The target is a VOC domain-containing protein from bacteria, and the binder is a nanobody. The surface it covers is a shallow patchwork. A helix presents Tyr19, Glu20 and Glu23, two of them acidic, and the loop Pro14-His15-Gly16 leads into it. Around these lie the loop from Phe63 to Gln67, the stretch Asn88-Gly89-Tyr90, and a strand and turn running from Ser107 to Gly111.

Target sequence: MKVIGIDHVQLAMPHGGEYEAREFFVDVLGMEEIRKPAHLAINGGCWFTSGNAHIHCGVEHDFMPAQRAHPALLVDDLPSLVTKLEENGYPFTPGKPLDGYRRGDVSDPFGNRIELMQKV

The nanobody reaches this surface with its three variable loops (CDR1, CDR2 and CDR3) and some framework residues. Its numbering simply counts along the chain shown.

Starting nanobody sequence: QVQLVESGGALVQPGGSLRLSCAASGFTDPIFSMRWYRQAPGKEREWVAGMRVANGRTSYEDSVKGRFTISRDDARNTVYLQMNSLKPEDTAVYYCNVISKRNYWGQGTQVTVSS

Here is the predicted structure of the unmutated complex.
């Protein structure tokens, strides 16, 4: 038996960060919020999906932004998304090319590193 | 050296107003978010309001929405919390919080709403 995929990626956020996370992941990145099961919702946090991408934002009391650890999210139109990110105050840092990809980094509202990639 | 200094906490009657200030100094890295929290006696620290520094967007905890306003003075590197229509339930120590490459906290300022 072997690993067959990634079900989701957990990101940390500070207590009370749900509104800011929704702005970034739904309004800017175009993901969709899904309802957490009630017994998990009491801990706060929020879940987002888009296609095969699943991001869980969880509350961490001693939150610190992740500088190295990050997800790499595939996007359909990176240049257009970069324009939207910049317009919404999320600076994009271009990365060096990687085997048939455009890519770079953005920080989520809490300073966590998020890599964005488009296959070319 | 990073410092966050809150001020403006006081004793006030129900229905009154206060303005809290948080002076931020010593930051050399980008600031992502400036936020206010509060901690009532015997309770956990709770988020109250936040501002996304890059675009100035604000958000509020439901119980303070419409009564509290977060704002910033870029020239003075100071964030404010305007608190109107204060209730006894707003009694707490209020903390300034800044998210940069690290998560920084002030020492707090006491707000007491009592007859």
């Amino acid at each position: 038996m072997k690993v067959i995929g990634i079900d989701h990626v957990q990101l940390a956020m500070p207590h009370g960060g749900e509104y800011e996370a929704r702005e970034f992941f739904v309004d800017v990145l175009g993901m969709e919020e899904i309802r957490k099961p009630a017994h998990l919702a009491i801990n706060g946090g929020c879940w987002f999906t888009s296609g095969n991408a699943h991001i869980h934002c969880g509350v961490e009391h001693d939150f610190m932004p992740a500088q190295r650890a990050h997800p790499a999210l595939l996007v359909d139109d990176l240049p257009s998304l970069v324009t939207k990110l910049e317009e919404n105050g999320y600076p994009f840092t271009p990365g060096k090319p990687l085997d048939g990809y455009r890519r770079g980094d953005v920080s989520d509202p809490f300073g966590n590193r998020i890599e964005l990639m488009q296959k070319v | 050296q990073v410092q966050l200094v809150e001020s403006g906490g006081a004793l006030v009657q129900p229905g009154g107003s206060l303005r809290l200030s948080c002076a931020a100094s010593g930051f050399t890295d980008p600031i992502f978010s400036m936020r206010w929290y509060r901690q009532a006696p015997g309770k956990e620290r709770e988020w109250v309001a936040g501002m996304r520094v890059a675009n100035g967007r604000t958000s509020y905890e439901d119980s303070v929405k419409g009564r509290f306003t977060i704002s910033r003075d870029d020239a003075r590197n100071t964030v404010y919390l305007q608190m109107n229509s204060l209730k006894p339930e707003d009694t707490a120590v209020y903390y300034c919080n800044v998210i940069s490459k690290r998560n920084y906290w002030g020492q707090g300022t006491q707000v007491t709403v009592s007859s």

Every structure here is a model, and every effect on binding is a computed interface score, not a laboratory result. Each design is compared with the parent sequence, the best found so far. Mutations enter the parent sequence only when the design is predicted to improve on it.

## Design 1: Phe32Glu

The effect of Phe32Glu on binding is predicted to be strongly detrimental. In the parent sequence, Phe32 in CDR1 lies against the target's Ser107 and Gly111. The model gives no reliable placement for Glu32, so its new contacts cannot be read. A likely reason is that a charged chain replaces a nonpolar aromatic ring.

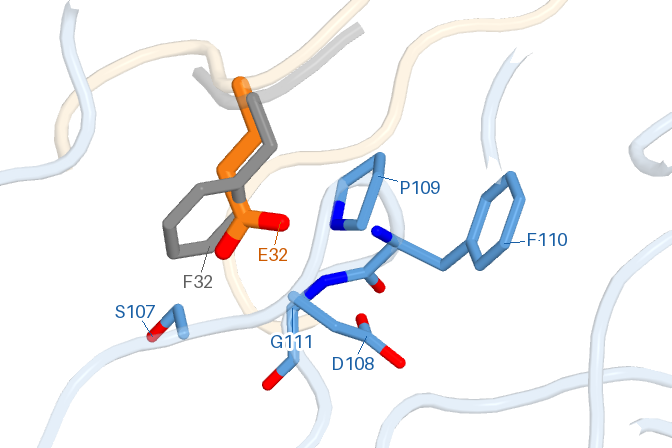
Phe32Glu laid onto the parent pose, near target residues Ser107 to Gly111, with the old side chain gray, the new one orange and the target blue. In every panel, a dashed line is a polar contact in that particular model; the discussion ignores those that don't recur across predictions.

## Design 2: Asn103Gly

Change: Asn103Gly. Its predicted effect on the binder's hold on the target is a much looser grip. Asn103, in CDR3, uses its side chain to hydrogen-bond to the backbone of the target's Phe63. Glycine has no side chain to make that bond, which probably matters here, although the variant's own pose is too uncertain to inspect.

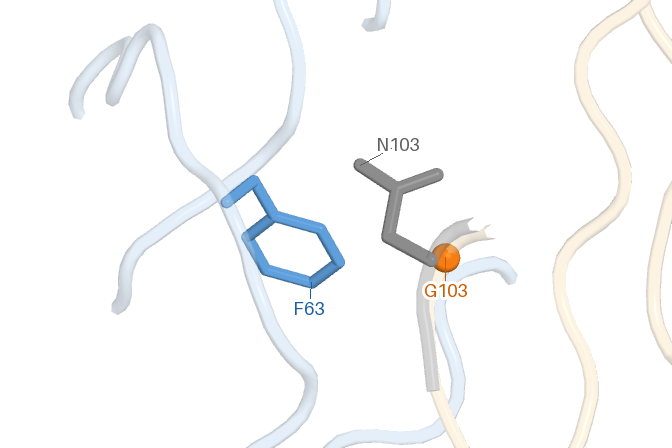
Asn103Gly laid onto the parent pose, beside the target's Phe63.

## Design 3: Ser33Arg and Ile99Phe

The interaction made by the Ser33Arg, Ile99Phe variant is predicted to lose strength against the parent sequence. Ser33 in CDR1 only grazes the target's Glu20 and Pro109, while Ile99 in CDR3 sits against Pro14, Phe63 and Phe110. Both replacements are larger, so crowding is possible. The pose is unreliable, and the two mutations cannot be judged separately.

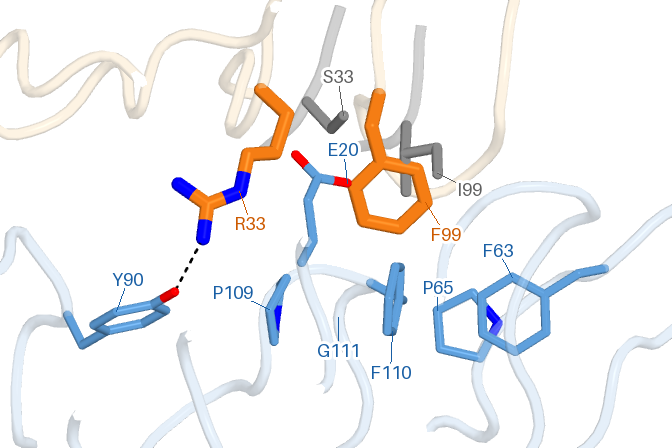
Ser33Arg and Ile99Phe, with target residues including Glu20, Phe63, Pro109 and Phe110.

## Design 4: Arg35Met

Scored computationally, the Arg35Met variant earns a clear verdict: strongly detrimental. Arg35 in CDR1 forms a salt bridge with the target's Glu20, hydrogen-bonds to the backbone of His15 and rests on Pro14. Methionine is uncharged and cannot replace the salt bridge, a plausible cause of the loss. No dependable pose shows what Met35 does instead.

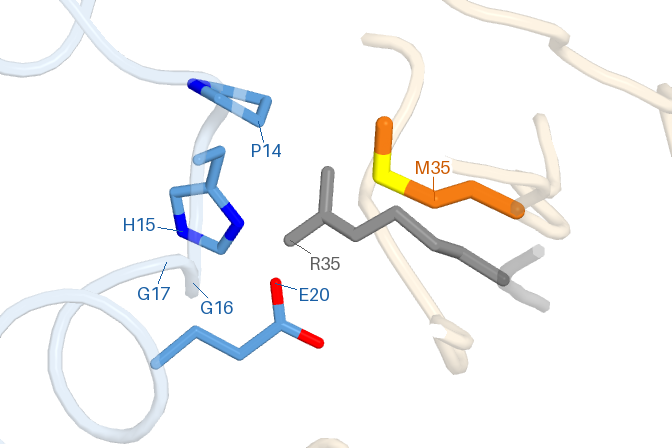
Arg35Met, with target residues Pro14 to Gly17 and Glu20.

## Design 5: Phe32His and Asn103Tyr

In our computational screen, Phe32His with Asn103Tyr is predicted to weaken binding severely. The parent's Phe32 covers Ser107 and Gly111 on the target, and Asn103 bonds to the backbone of Phe63. Histidine is a smaller, more polar ring, and tyrosine is much bulkier than asparagine. Either change could hurt; with both made together and no trustworthy pose, the blame stays shared.

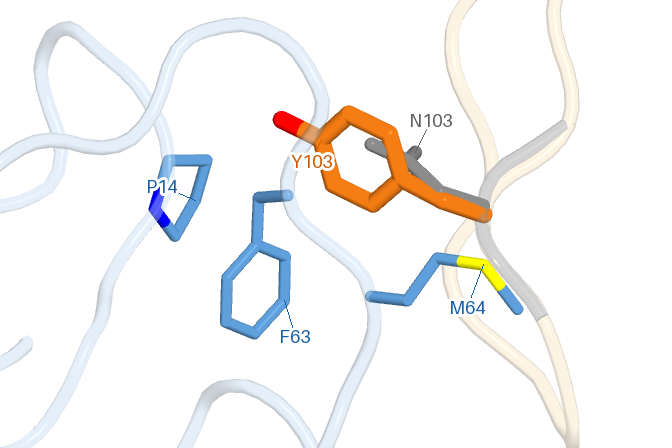
Asn103Tyr laid onto the parent pose, near the target's Pro14, Phe63 and Met64.

## Design 6: Ala54Lys and Arg57Ser

The effect of Ala54Lys plus Arg57Ser on binding is predicted to be strongly detrimental. Both positions are in CDR2. Ala54 touches the target's Gly89, and Arg57 forms a salt bridge with Glu23. Serine is uncharged, so that salt bridge cannot survive, which may explain part of the loss. The contribution of Lys54 is unknown, since the modelled pose is not dependable.

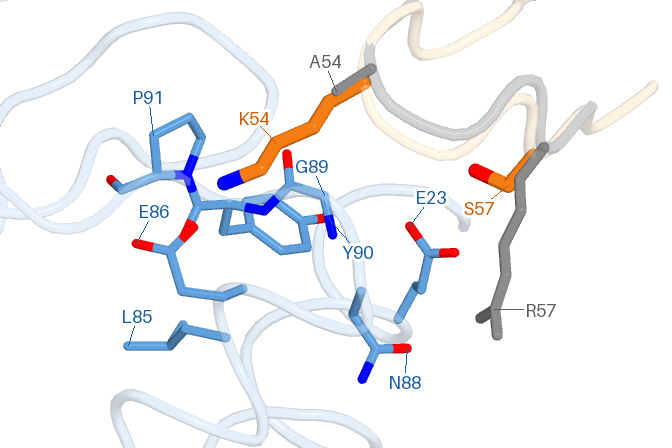
Ala54Lys and Arg57Ser laid onto the parent pose, with target residues including Glu23, Asn88, Gly89 and Tyr90.

## Design 7: Arg35Tyr

Change: Arg35Tyr. The binder's hold on the target is predicted to become far looser. Tyrosine can form hydrogen bonds, but it has no positive charge to pair with the target's Glu20 as Arg35 does. As with methionine here, losing that charge is the simplest explanation. The new contacts remain unresolved.

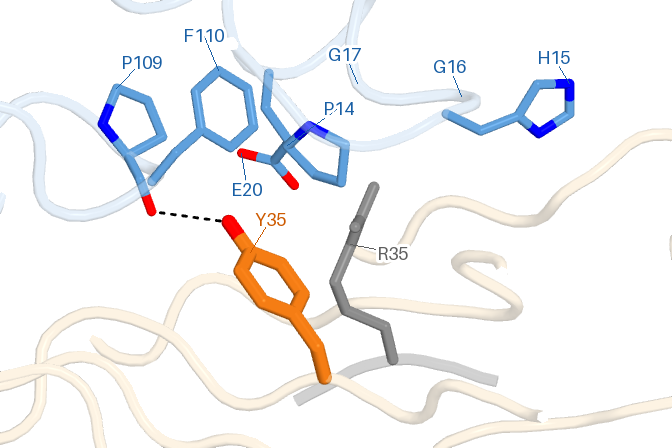
Arg35Tyr, with target residues including Pro14, His15, Glu20 and Phe110.

## Design 8: Phe32Gln

The interaction made by the Phe32Gln variant is predicted to lose a great deal of strength against the parent sequence. Glutamine is neutral, so a negative charge is not needed to cause trouble at this position. What Gln32 lacks, like Glu32, is the aromatic ring that Phe32 lays against the target's Ser107 and Gly111. Its own placement is not modelled with confidence.

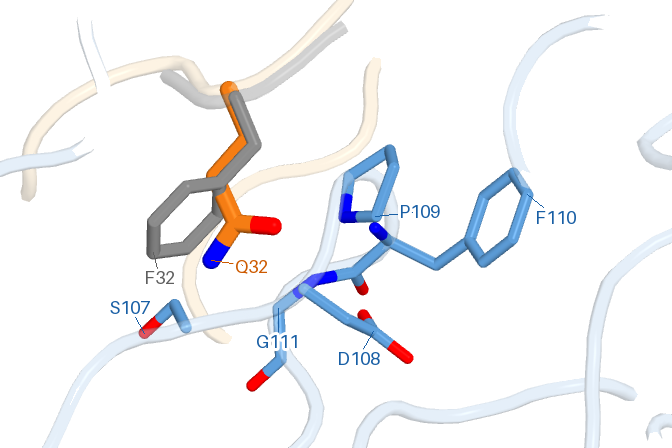
Phe32Gln laid onto the parent pose, near target residues Ser107 to Gly111.

## Design 9: Phe32Tyr and Ser59Phe

Scored computationally, the Phe32Tyr, Ser59Phe variant earns a strongly beneficial verdict, and both mutations join the parent sequence. Tyr32 keeps an aromatic ring and now covers the target's Phe110 and Gly111. In CDR2, Ser59 only brushes Tyr19 and Glu20, whereas Phe59 lies against both and Glu23 too. Added aromatic surface probably helps, but the two contributions are not separated.

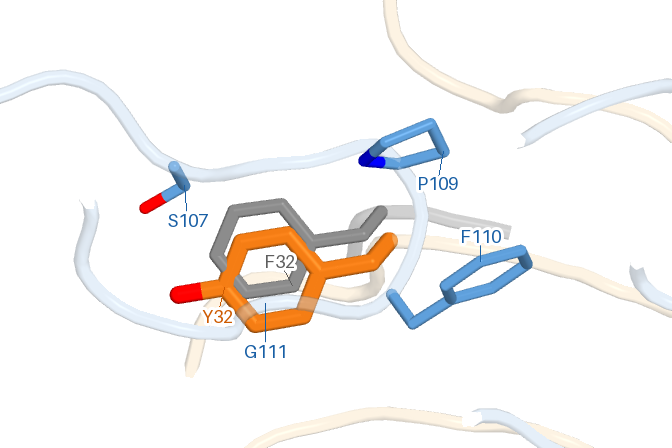
Phe32Tyr, with target residues Ser107, Pro109, Phe110 and Gly111.

## Design 10: Ser33Thr

In our computational screen, Ser33Thr is predicted to strengthen binding, so it too enters the parent sequence. Ser33 makes only slight contact with the target's Glu20 and Pro109; Thr33 hydrogen-bonds to Glu20. Threonine keeps the hydroxyl group and adds a methyl, a small change that seems to suit this spot. Arg57 also gains contact with Glu23.

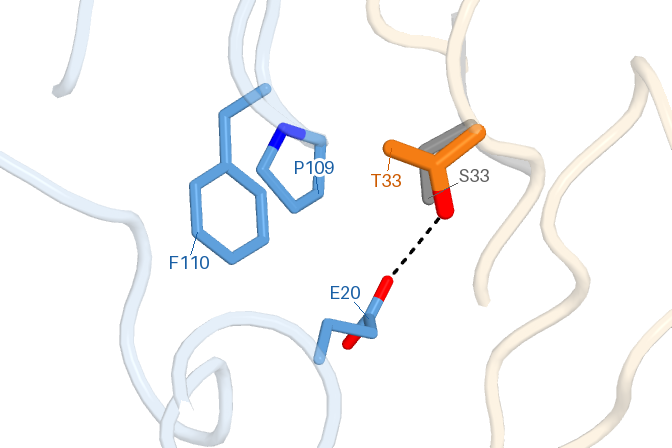
Ser33Thr, with target residues Glu20, Pro109 and Phe110.

## Design 11: Tyr32Ile and Phe59Met

The effect of Tyr32Ile with Phe59Met on binding is predicted to be strongly detrimental. Tyr32 hydrogen-bonds to the target's Ser107 and covers Phe110 and Gly111; Ile32 merely skims this strand and turn. Met59 still contacts Tyr19, Glu20 and Glu23. Thr33 loses its bond to Glu20, and Arg35 its bond to the His15 backbone. Losing the aromatic ring at 32 is a likely factor, though the pairing prevents a firm assignment.

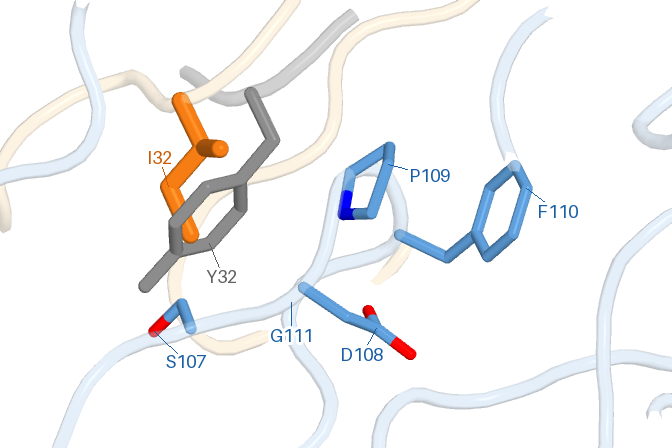
Tyr32Ile, with target residues Ser107 to Gly111.

## Design 12: Phe59Leu and Ser100Leu

Change: Phe59Leu and Ser100Leu. Together they are predicted to leave the binder's hold on the target looser. Leu59 touches Glu20 and Glu23 but no longer Tyr19, and Leu100, in CDR3, grazes Pro65 just as Ser100 does. Tyr32 also loses its packing against Ser107, Phe110 and Gly111. Leucine's lack of an aromatic ring may matter at 59, but neither mutation is tested alone.

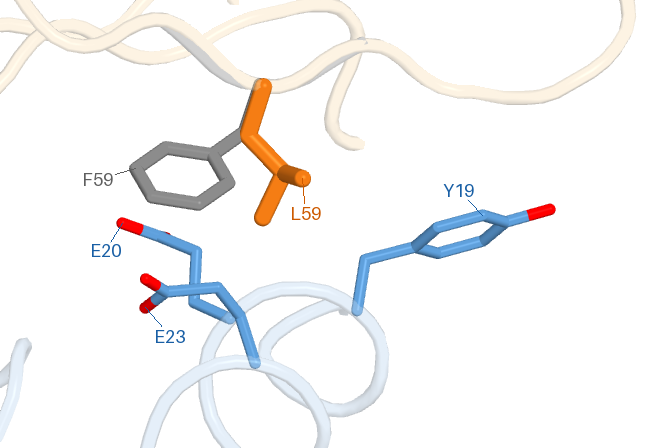
Phe59Leu, with the parent binder laid onto the new pose, near target residues Tyr19, Glu20 and Glu23.

## Design 13: Ile99Val and Lys101Thr

The interaction made by the Ile99Val, Lys101Thr variant is predicted to lose strength against the parent sequence. Ile99 fills in against the target's Pro14, Phe63 and Pro65; the smaller Val99 keeps only Phe63. Position 101 grazes Met64, Pro65 and Gln67 either way, while neighboring Arg102 lets go of Met64. Reduced nonpolar contact at 99 is a reasonable suspect, not a proven one.

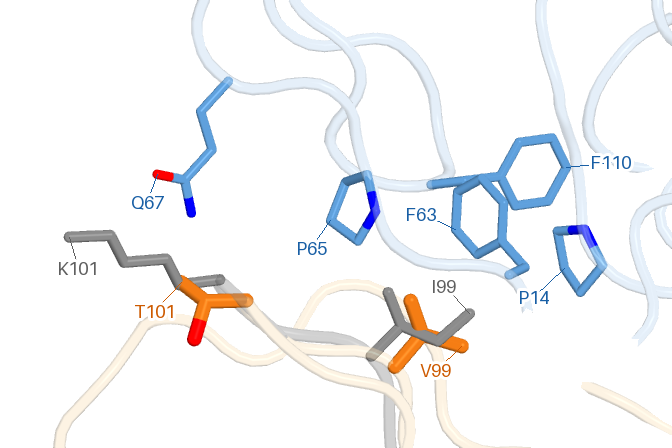
Ile99Val and Lys101Thr, with target residues Pro14, Phe63, Pro65, Gln67 and Phe110.

## Design 14: Arg52Thr and Ala54Gly

Scored computationally, the Arg52Thr, Ala54Gly variant earns a beneficial verdict, and the pair joins the parent sequence. The contacts do not explain this. Arg52 has a salt bridge with the target's Glu23 and hydrogen bonds around Asn88, Gly89 and Tyr90, yet Thr52 makes only light contact with Glu20, Tyr90 and Pro109. Gly54 also touches Gly89 less than Ala54 does. More contacts do not always mean a better prediction.

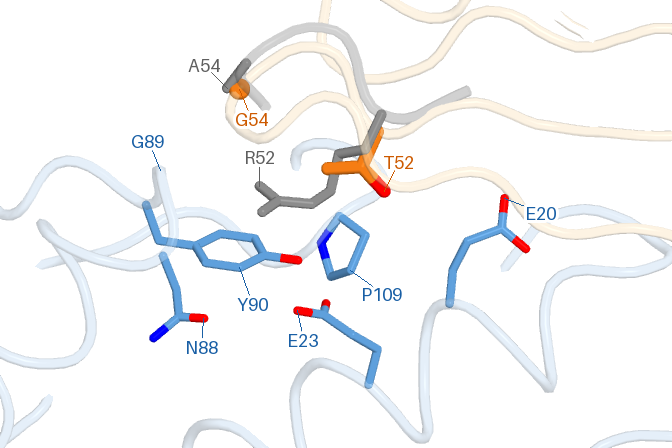
Arg52Thr and Ala54Gly, with target residues Glu20, Glu23, Asn88, Gly89, Tyr90 and Pro109.

## Design 15: Gly50Gln

In our computational screen, Gly50Gln is predicted to weaken binding severely. Gly50, at the start of CDR2, just grazes the target's Glu20. Glutamine puts a sizeable side chain where there was none, so lack of room is a fair guess. The model cannot place the variant well enough to confirm it.

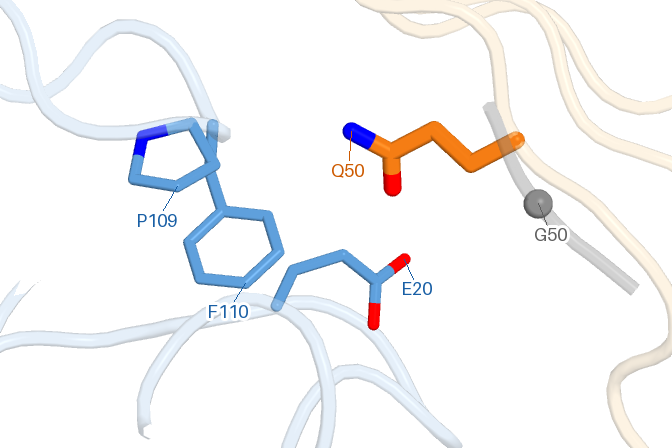
Gly50Gln, with target residues Glu20, Pro109 and Phe110.

## Design 16: Tyr32Arg and Phe59Met

The effect of Tyr32Arg with Phe59Met on binding is predicted to be strongly detrimental. The parent's Tyr32 covers the target's Ser107, Phe110 and Gly111, while Phe59 covers Tyr19, Glu20 and Glu23. Both aromatic rings disappear at once, which may be the cause. The uncertain pose cannot divide the loss between them.

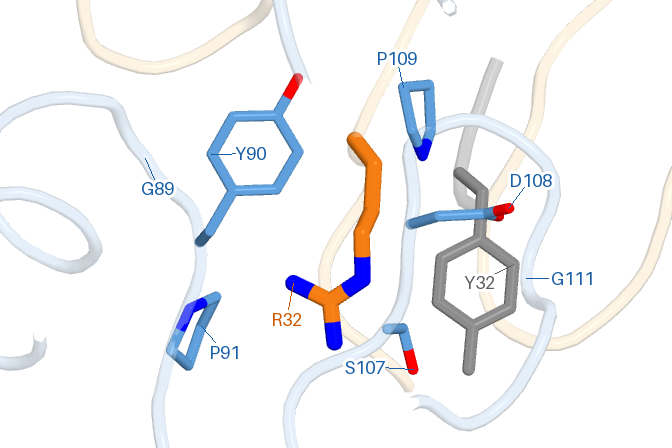
Tyr32Arg, with target residues including Tyr90, Ser107, Asp108 and Gly111.

## Design 17: Gly54Ala and Arg57Lys

Change: Gly54Ala and Arg57Lys. The binder's hold on the target is predicted to be neither clearly tighter nor looser, and the parent sequence stands. Lys57 keeps the salt bridge with Glu23 but loses the hydrogen bond to Asn88. Ala54 now rests on Tyr90. Preserving the positive charge probably accounts for much of the tolerance at 57.

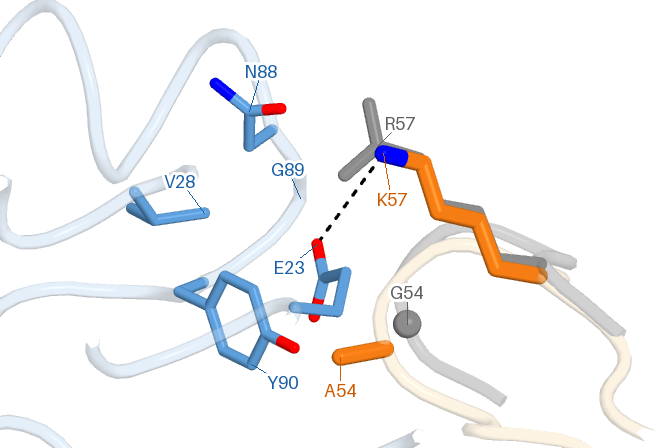
Arg57Lys and Gly54Ala, with target residues Glu23, Val28, Asn88, Gly89 and Tyr90.

## Design 18: Arg35Leu

The interaction made by the Arg35Leu variant is predicted to lose a great deal of strength against the parent sequence. Arg35 still pairs with the target's Glu20, bonds to the His15 backbone and touches Pro14. Leucine, like methionine and tyrosine before it, brings no positive charge to answer Glu20. Where Leu35 settles is not reliably modelled.

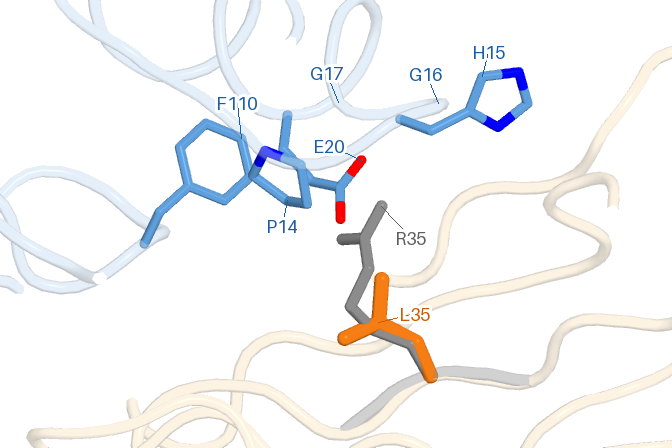
Arg35Leu laid onto the parent pose, with target residues including Pro14, His15, Glu20 and Phe110.

## Design 19: Arg57Lys

Scored computationally, the Arg57Lys variant earns an inconsequential verdict: predicted binding is about the same, and the mutation is not adopted. Tested alone, Lys57 again holds the salt bridge with the target's Glu23 and gives up the bond to Asn88. The retained charge appears to matter more than that extra bond.

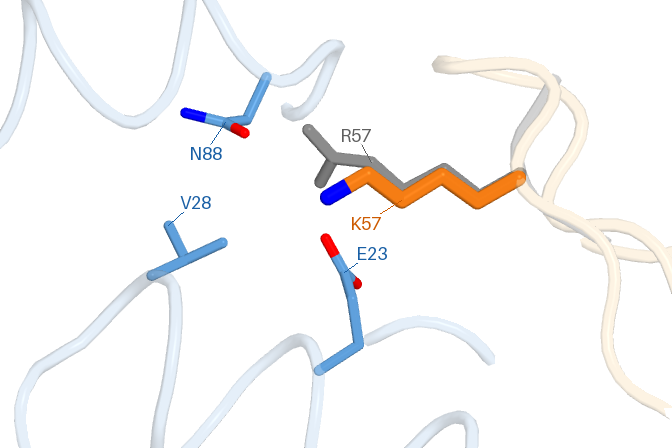
Arg57Lys, with target residues Glu23, Val28 and Asn88.

## What this target wants from a binder

The best design overall is the one that adds Arg52Thr and Ala54Gly to Phe32Tyr, Ser59Phe and Ser33Thr. It is predicted to bind far better than the starting nanobody.

Final nanobody sequence: QVQLVESGGALVQPGGSLRLSCAASGFTDPIYTMRWYRQAPGKEREWVAGMTVGNGRTFYEDSVKGRFTISRDDARNTVYLQMNSLKPEDTAVYYCNVISKRNYWGQGTQVTVSS

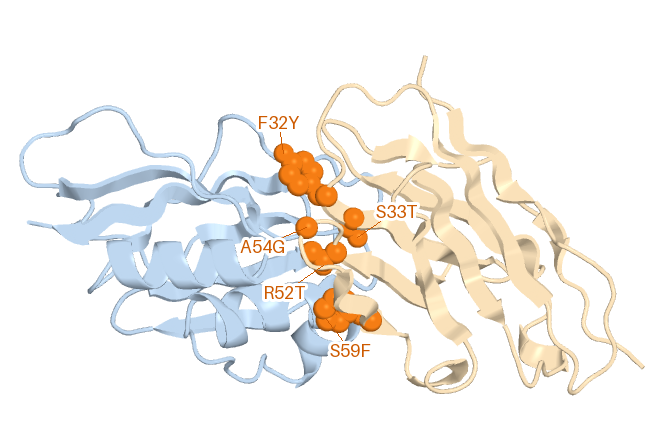
The whole final complex, target pale blue and binder pale orange, with the side chains that differ from the start shown as orange spheres.

The predictions favor positive charge facing the target's acidic helix. Position 35 calls for arginine: all three uncharged replacements are predicted to fail badly. Position 57 accepts arginine or lysine opposite Glu23, while serine appears only in a poor pair.

They also favor an aromatic side chain at 32, against the strand and turn from Ser107 to Gly111. Phenylalanine and tyrosine serve there; glutamate and glutamine do not, and histidine, isoleucine and arginine fail in paired designs. Phenylalanine looks good at 59 beside Tyr19 and Glu20, though every test there is paired.

Small details count as well. Threonine suits 33, glycine should stay at 50, and asparagine at 103 is best kept for its bond to the Phe63 backbone. Isoleucine at 99 seems well sized, since larger and smaller replacements both sit in weaker pairs. Finally, Arg52Thr with Ala54Gly is a caution: the predictions favor that pair despite its lost contacts, so counting contacts alone can mislead.